Interviewer: The target is an Ada DNA repair metal-binding domain-containing protein from Bacteroidota, possibly just one domain of it: MINHKDMGSNSEERRKVIIPLIRKGYITLAGYKKGKIYGLLTCSSGKRMEVENRVFFKNEAEATTNGYRPCGHCMKDKYEHWKREHTSKITR

The starting binder is a nanobody, numbered sequentially along its chain: EVQLVESGGGLVQTGDSLRLSCAASGSSSEPDLAAWFRQAPGKQRELVARVLRDGDTYYADFAKVRFTISRDTAKQTVYLQMSSLRPEDTAVYYCAVVHENRFYWGQGTQVTVSS

This is the structural model for those sequences.
């Protein structure tokens, strides 16, 4: 999990680090640290996120291992599956 | 876990050359990205150069002609060759790598260029 703020002191420098990692497939997902939500790099909800709250993941396994759940907006099917798993525990 | 140790800084004169080294330990595989940053007194830290695992490089405009980033994968070491040094290059130089989706920083090495 990489914090966006560590990639440089301004947006241009951060792009020179993050964009090549995305293009080579080393980063495929973004995360919202405060909400523990992961989603697609193209998710419009992520655009309003502060640099201090944005993280990046190699894949979903890394995101879920770090306690992140799928975004209900850009990953709706995965979010619905996750929700069923976490609500089905109520009837144990 | 990766630990980074920079070396090769010092006091030099305008026009001199200097090679900075960044030795990585605690990993058996090559980082996805290695970079050099610098921070001059009273200024924000700035990217100098970065290199990807496949050798793809980027240089800041001030570094394109005078500086070269390289790696020795057998030694797990990243280099910054600096030529034609100017007083404006005076800064603390930091090594950074991305490895297994984590960002690591060195402690920095001081470069001081006198006129």
């Amino acid at each position: 999990m990489i914090n966006h703020k560590d990639m440089g002191s301004n947006s241009e420098e951060r792009r020179k680090v993050i964009i090549p990692l995305i293009r080579k497939g080393y980063i495929t997902l973004a995360g919202y640290k405060k909400g523990k939500i992961y989603g697609l790099l193209t998710c419009s909800s992520g655009k309003r996120m502060e640099v201090e709250n944005r993280v990046f993941f190699k894949n979903e396994a890394e995101a879920t291992t770090n306690g992140y759940r799928p975004c209900g907006h850009c990953m709706k099917d995965k979010y619905e599956h996750w929700k069923r798993e976490h609500t089905s525990k109520i009837t144990r | 876990e990766v630990q980074l140790v920079e070396s090769g800084g010092g006091l030099v004169q305008t026009g001199d050359s200097l090679r900075l080294s960044c030795a990585a330990s605690g990993s058996s595989s090559e980082p996805d990205l290695a970079a050099w940053f610098r921070q001059a007194p009273g200024k924000q830290r700035e990217l100098v150069a970065r290199v990807l695992r496949d050798g793809d490089t980027y240089y800041a405009d001030f570094a394109k002609v005078r500086f070269t980033i390289s790696r020795d994968t057998a030694k797990q070491t990243v280099y910054l060759q600096m030529s034609s040094l100017r007083p404006e290059d005076t800064a603390v130089y930091y090594c950074a790598v991305v490895h297994e989706n984590r960002f690591y920083w060195g402690q920095g090495t001081q470069v001081t260029v006198s006129s």

Where do they meet?

Designer: The target offers a helical face, with hydrophobic Val17, Pro20 and Leu21 among charged Glu13, Lys16, Arg23 and Lys24. Tyr26, the N-terminal residues and Glu62 also belong to the site. The nanobody uses its CDR loops and some framework. Every structure and binding effect here is computed, not measured. Each mutant is compared with the template, the best design so far.

Interviewer: What does D56E/F103M do?

Designer: The binder's Asp56, in CDR2, has no steady contact, while Phe103, in CDR3, rests on the target's Ile2, Asp6 and Met7. The mutant outperforms the start in silico and becomes the template. Glu56 forms a salt bridge with the target's Arg23, and Met103 keeps Ile2 and Asp6. The longer acid's reach may explain the gain, though neither substitution is tested alone.

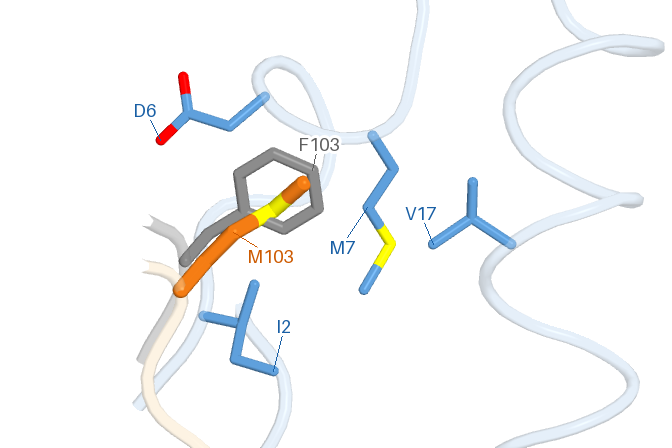
F103M beside the target's Ile2, Asp6, Met7 and Val17, with the old side chain gray, the new one orange and target residues blue. In every panel, a dashed line is a polar contact in that particular model; the text follows the consensus of the predictions, so the two can differ.

Interviewer: And D54E/Y58V, both in CDR2?

Designer: Asp54 pairs with the target's Lys24, and Tyr58 lies against its Lys16. The mutant is far less likely to bind, by the model, and is dropped. No reliable placement emerges. Lengthening the acid could disturb its salt bridge, or valine could be too short to replace the ring.

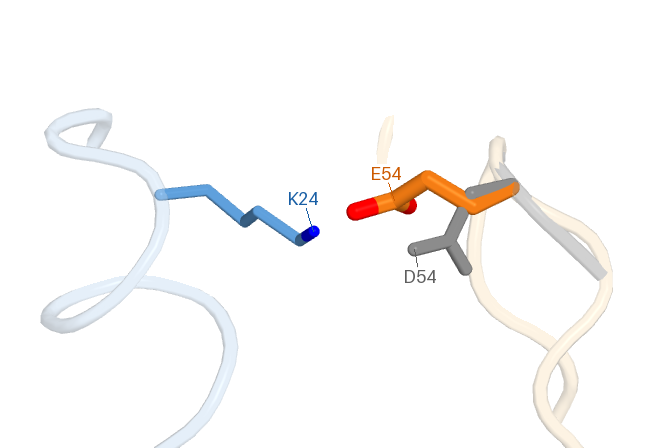
D54E near the target's Lys24, with the mutant overlaid on the template's pose.

Interviewer: What about L52F/M103L?

Designer: Leu52, in CDR2, sits on the target's Pro20, and Met103 on its Ile2 and Asp6. The modelled interaction gets much weaker, so the template stays. The binding position is uncertain. Both substitutions remain hydrophobic, which suggests that shape matters at one or both positions.

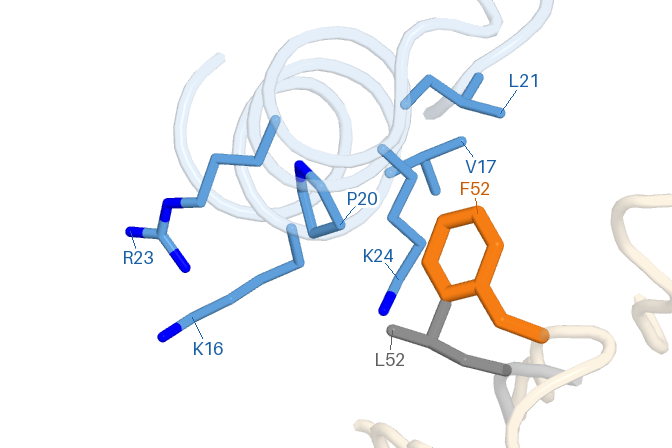
L52F with the target's Pro20, Leu21, Lys24 and their neighbours.

Interviewer: How does D32Q/R102K fare?

Designer: Asp32, in CDR1, leans on the target's Tyr26, and Arg102, in CDR3, only grazes its Met1 and Ile2. This one outperforms the template in silico and replaces it. Gln32 and Lys102 touch the same partners, while the binder's Asn101 loses a hydrogen bond to the backbone of the target's Phe56. The contacts don't explain the gain.

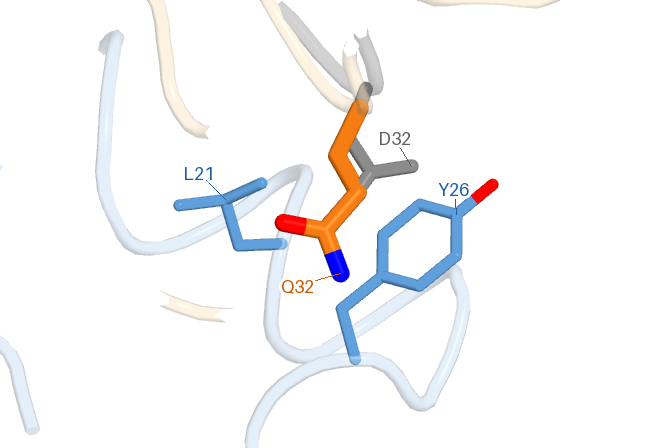
D32Q beside the target's Leu21 and Tyr26.

Interviewer: What happens with Q32G/L52F?

Designer: Gln32 contacts the target's Tyr26, and Leu52 its Pro20. By the model, binding becomes far less likely, and neither substitution is kept. Gly32 hardly reaches Tyr26. Phe52 spreads across the target's Pro20, Leu21, Lys24 and Tyr26, but the binder's Leu33 and Val98 lose Leu21, and Leu33 also loses Val17. The ring may displace useful packing, although glycine could also loosen CDR1.

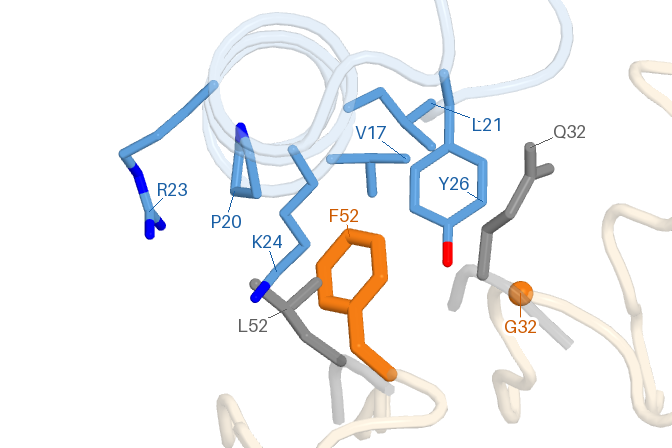
L52F and Q32G around the target's Pro20, Leu21, Lys24 and Tyr26.

Interviewer: And Q32D/E56D?

Designer: Gln32 lies on the target's Tyr26, and Glu56 bridges to its Arg23. The pair underperforms in silico, so the template stands. Asp32 still meets Tyr26, but Asp56 finds no steady partner. Losing that salt bridge may contribute, even though the binder's Asn101 gains contacts with the target's Phe56, Phe57 and Glu62.

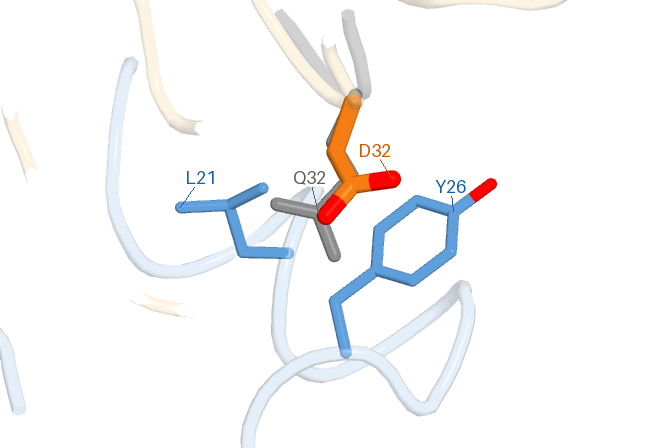
Q32D next to the target's Leu21 and Tyr26.

Interviewer: What comes of S28D/E30I/N101Q?

Designer: Ser28 and Glu30, in CDR1, have no lasting contacts. Asn101, in CDR3, bonds backbone to backbone with the target's Met1, hydrogen-bonds to its Glu62 and touches its Ile2 and Lys58. The modelled interaction gets stronger, and all three substitutions carry forward.

Gln101 keeps the Met1 and Glu62 bonds and adds hydrogen bonds to the backbones of the target's Ile2 and Tyr26. The framework contacts also rearrange, with Phe37 and Arg45 settling on the target's Glu13. Asp28 and Ile30 make no steady contact, so glutamine's extra reach is a plausible cause, though it isn't isolated.

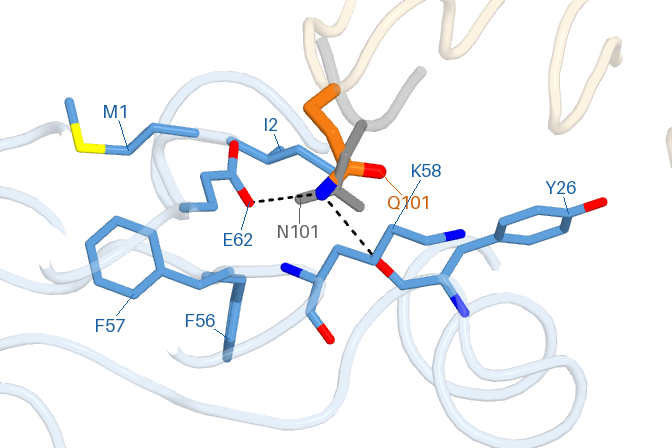
N101Q among the target's Met1, Ile2, Tyr26, Lys58 and Glu62.

Interviewer: How about Q32S/R50F/E56V?

Designer: Gln32 touches the target's Tyr26. Arg50, in CDR2, sits near the like charge of the target's Arg23, while Glu56 now pairs with both Arg23 and Lys24. The mutant is less likely to bind, by the model, and is set aside.

The pose shifts. Ser32 hydrogen-bonds to Tyr26, Phe50 covers the target's Pro20, Leu21 and Lys24, and Val56 rests on Lys24. The new packing may not repay the lost salt bridges and the framework's lost packing on the target's Glu13.

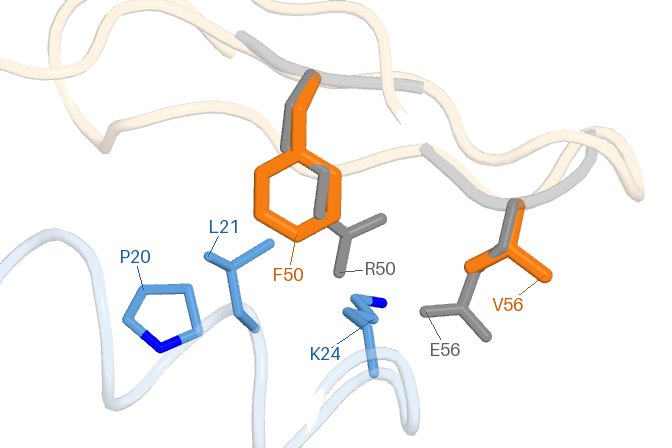
R50F and E56V by the target's Pro20, Leu21 and Lys24, with the old binder overlaid on the new pose.

Interviewer: What does R50H do alone?

Designer: Arg50 still lies close to the target's Arg23. With histidine, the design outperforms the template in silico and takes its place. His50 packs against the target's Pro20. This gain belongs to one substitution, probably because a compact, mostly neutral ring eases the repulsion while fitting against proline.

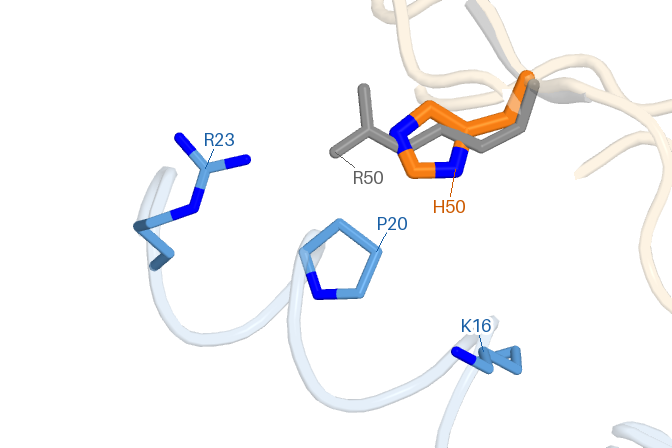
R50H near the target's Lys16, Pro20 and Arg23.

Interviewer: And Q32N/L52R?

Designer: Gln32 meets the target's Tyr26, and Leu52 now lies against its Pro20 and Lys24. The mutant underperforms badly in silico and is discarded. The model cannot place it with confidence. Arginine would put a positive charge near the target's Arg23 and Lys24. Like phenylalanine it is also larger than leucine, so crowding could underlie every loss involving position 52, though each includes another substitution.

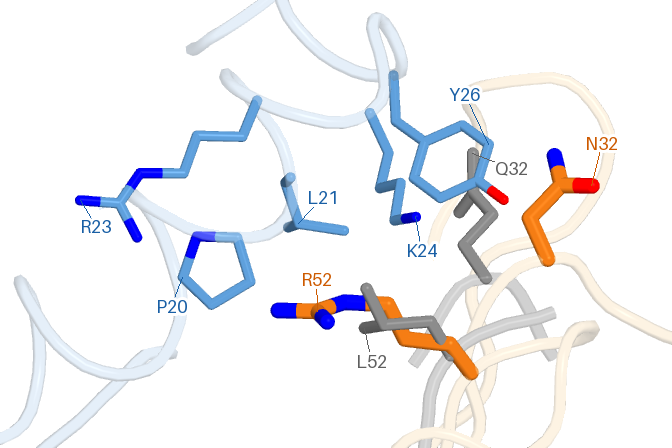
L52R and Q32N with the target's Pro20, Arg23, Lys24 and Tyr26.

Interviewer: What about L33Y/R53L?

Designer: Leu33, in CDR1, contacts the target's Pro20 and Leu21, while Arg53, in CDR2, just brushes its Tyr26. By the model, this mutant is more likely to bind, making it the new template.

Tyr33 lies on the target's Val17 and Pro20 and hydrogen-bonds to the backbone of its Lys16. Leu53 packs against Tyr26, and framework Phe37 reaches Lys16, although Val98's packing on Leu21 and Gln101's bond to Tyr26 are lost. Tyrosine plausibly suits a hydrophobic patch with a polar edge, and leucine removes a positive charge near a basic surface. Either could help.

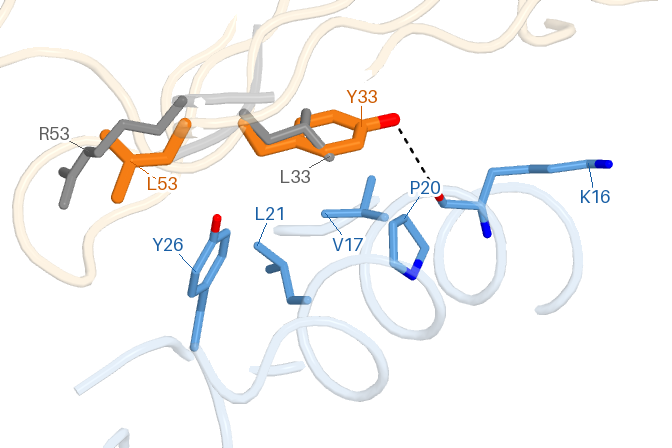
L33Y and R53L against the target's Lys16, Val17, Pro20, Leu21 and Tyr26.

Interviewer: What happens with E56D by itself?

Designer: Glu56 bridges to the target's Arg23 and Lys24. The modelled interaction is essentially unchanged, and the template keeps glutamate. Asp56 gives up Arg23 but holds Lys24, which the binder's Asp54 now also packs against. So the Arg23 bridge seems dispensable here. In the earlier mutant, Asp56 had no steady partner at all.

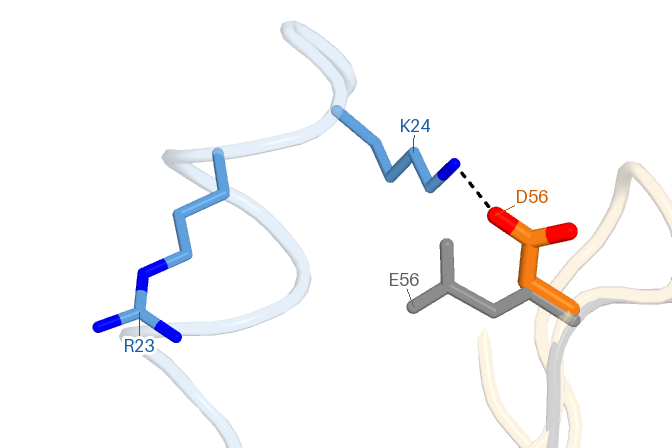
E56D beside the target's Arg23 and Lys24.

Interviewer: How does Y33R/V98I fare?

Designer: Tyr33 engages the target's Val17, Pro20 and Lys16 backbone. Val98, in CDR3, lightly touches its Ile2, Val17 and Leu21. Binding is far less likely, by the model, so both are rejected. There is no dependable pose to inspect. Arginine would bring charge onto a hydrophobic patch near Lys16, and isoleucine might add crowding.

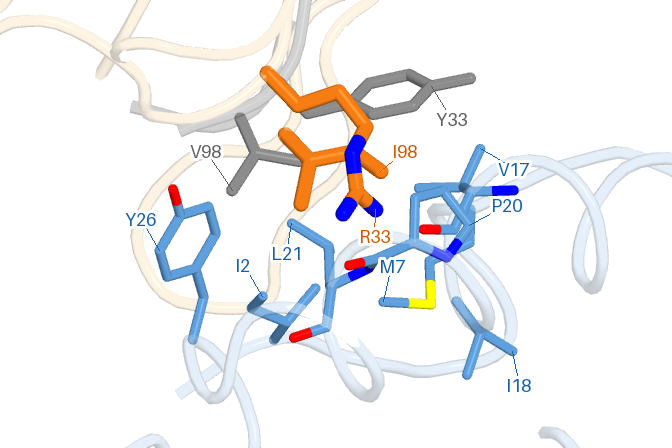
Y33R and V98I near the target's Ile2, Val17, Pro20 and Leu21, with the mutant overlaid on the template's pose.

Interviewer: And Y33N/L53R/Y58D?

Designer: Tyr33 has those same contacts, Leu53 rests on the target's Tyr26, and the binder's Tyr58 now only skims the target's Lys16. The modelled interaction weakens sharply, and the template is retained. The pose is again unresolved. Three ring-bearing or hydrophobic side chains become polar or charged, so lost packing is likely, but no single substitution can be blamed.

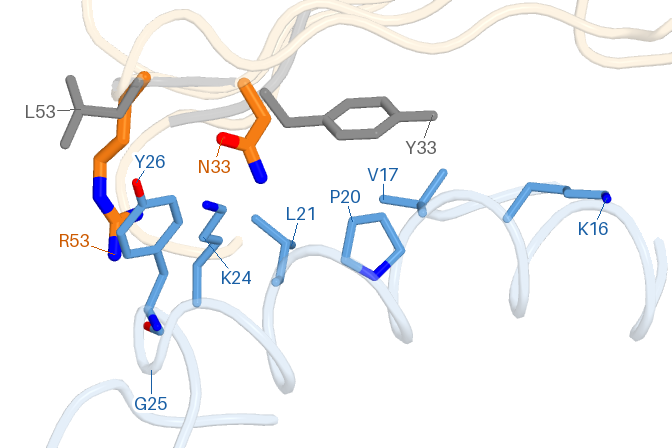
Y33N and L53R near the target's Lys16, Val17, Pro20 and Tyr26, with the mutant overlaid on the template's pose.

Interviewer: What does L53F/Y58F do?

Designer: Leu53 contacts the target's Tyr26, and Tyr58 is marginal at its Lys16. In silico the mutant performs about the same, so it isn't adopted. Phe53 also lies on Tyr26, the binder's Phe58 has no steady contact, and Gln101 regains its bond to the Tyr26 backbone. Position 53 seems to accept either hydrophobic shape, and the Tyr58 hydroxyl appears to add little.

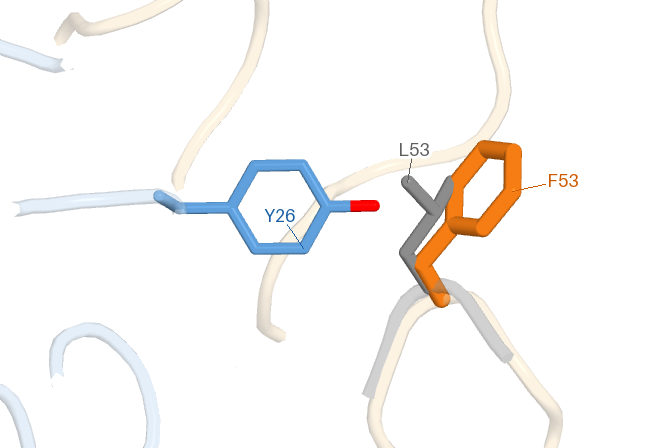
L53F against the target's Tyr26.

Interviewer: What about Y33L/Q101N?

Designer: Tyr33 covers the target's Val17 and Pro20 and bonds to its Lys16 backbone. Gln101 bonds to the target's Met1 and Glu62 and packs against its Ile2, Lys58 and Glu62. The mutant underperforms by a wide margin in silico, leaving the template in place.

Leu33 touches Pro20 and Leu21 but lacks the hydrogen bond, and framework Phe37 loses Lys16. Asn101 keeps its Met1 and Glu62 bonds but packs only on Ile2. Both smaller side chains seem to fill the interface less well, though their shares can't be separated.

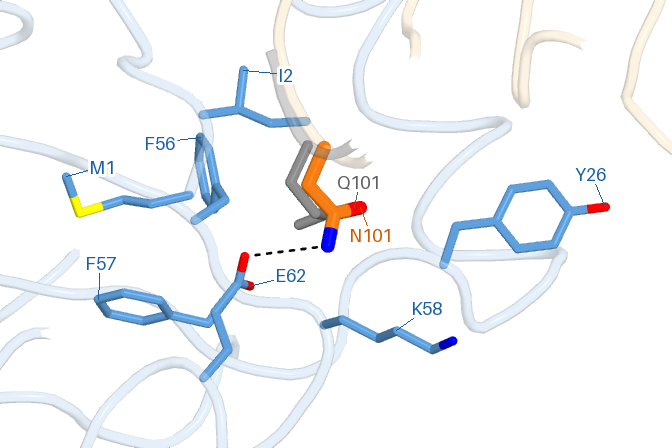
Q101N among the target's Met1, Ile2, Lys58 and Glu62.

Interviewer: Which design comes out best overall?

Designer: The one carrying S28D/E30I/D32Q/L33Y/R50H/R53L/D56E/N101Q/R102K/F103M. It far outperforms the start in silico, with a confidently predicted interface: EVQLVESGGGLVQTGDSLRLSCAASGSDSIPQYAAWFRQAPGKQRELVAHVLLDGETYYADFAKVRFTISRDTAKQTVYLQMSSLRPEDTAVYYCAVVHEQKMYWGQGTQVTVSS

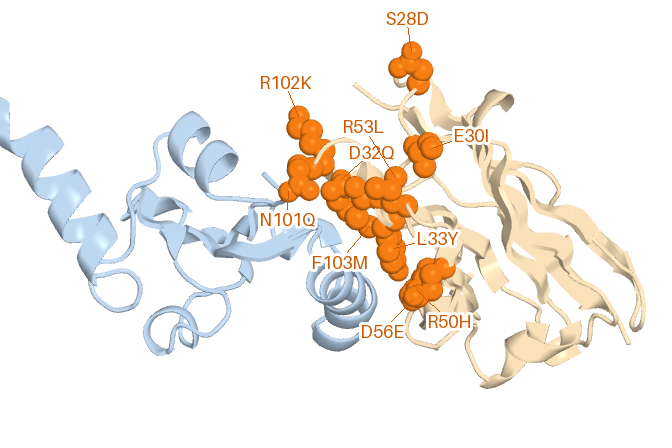
The whole final complex, with the target pale blue, the binder pale orange and side chains that differ from the start as orange spheres.

Interviewer: So what does this target want from a binder?

Designer: The predictions favor close packing around the target's Pro20, using tyrosine at binder position 33, histidine at 50 and leucine at 52. They favor acids at 54 and 56 facing the target's basic Arg23 and Lys24, and leucine or phenylalanine at 53 against its Tyr26.

In CDR3, they favor glutamine at 101, linking the target's N-terminus and Glu62, with Met103 lying on its Asp6, Met7 and Val17. Framework Phe37, Arg45, Leu47 and Trp105 complete the interface around the target's Asp6, Glu13 and Lys16.

The model suggests avoiding positive charge facing the basic helix, larger side chains at 52, loss of the tyrosine at 33, and trading the acid at 56 for a hydrophobe. Most of this is inferred from combined substitutions, and whether any of these designs really binds remains unknown.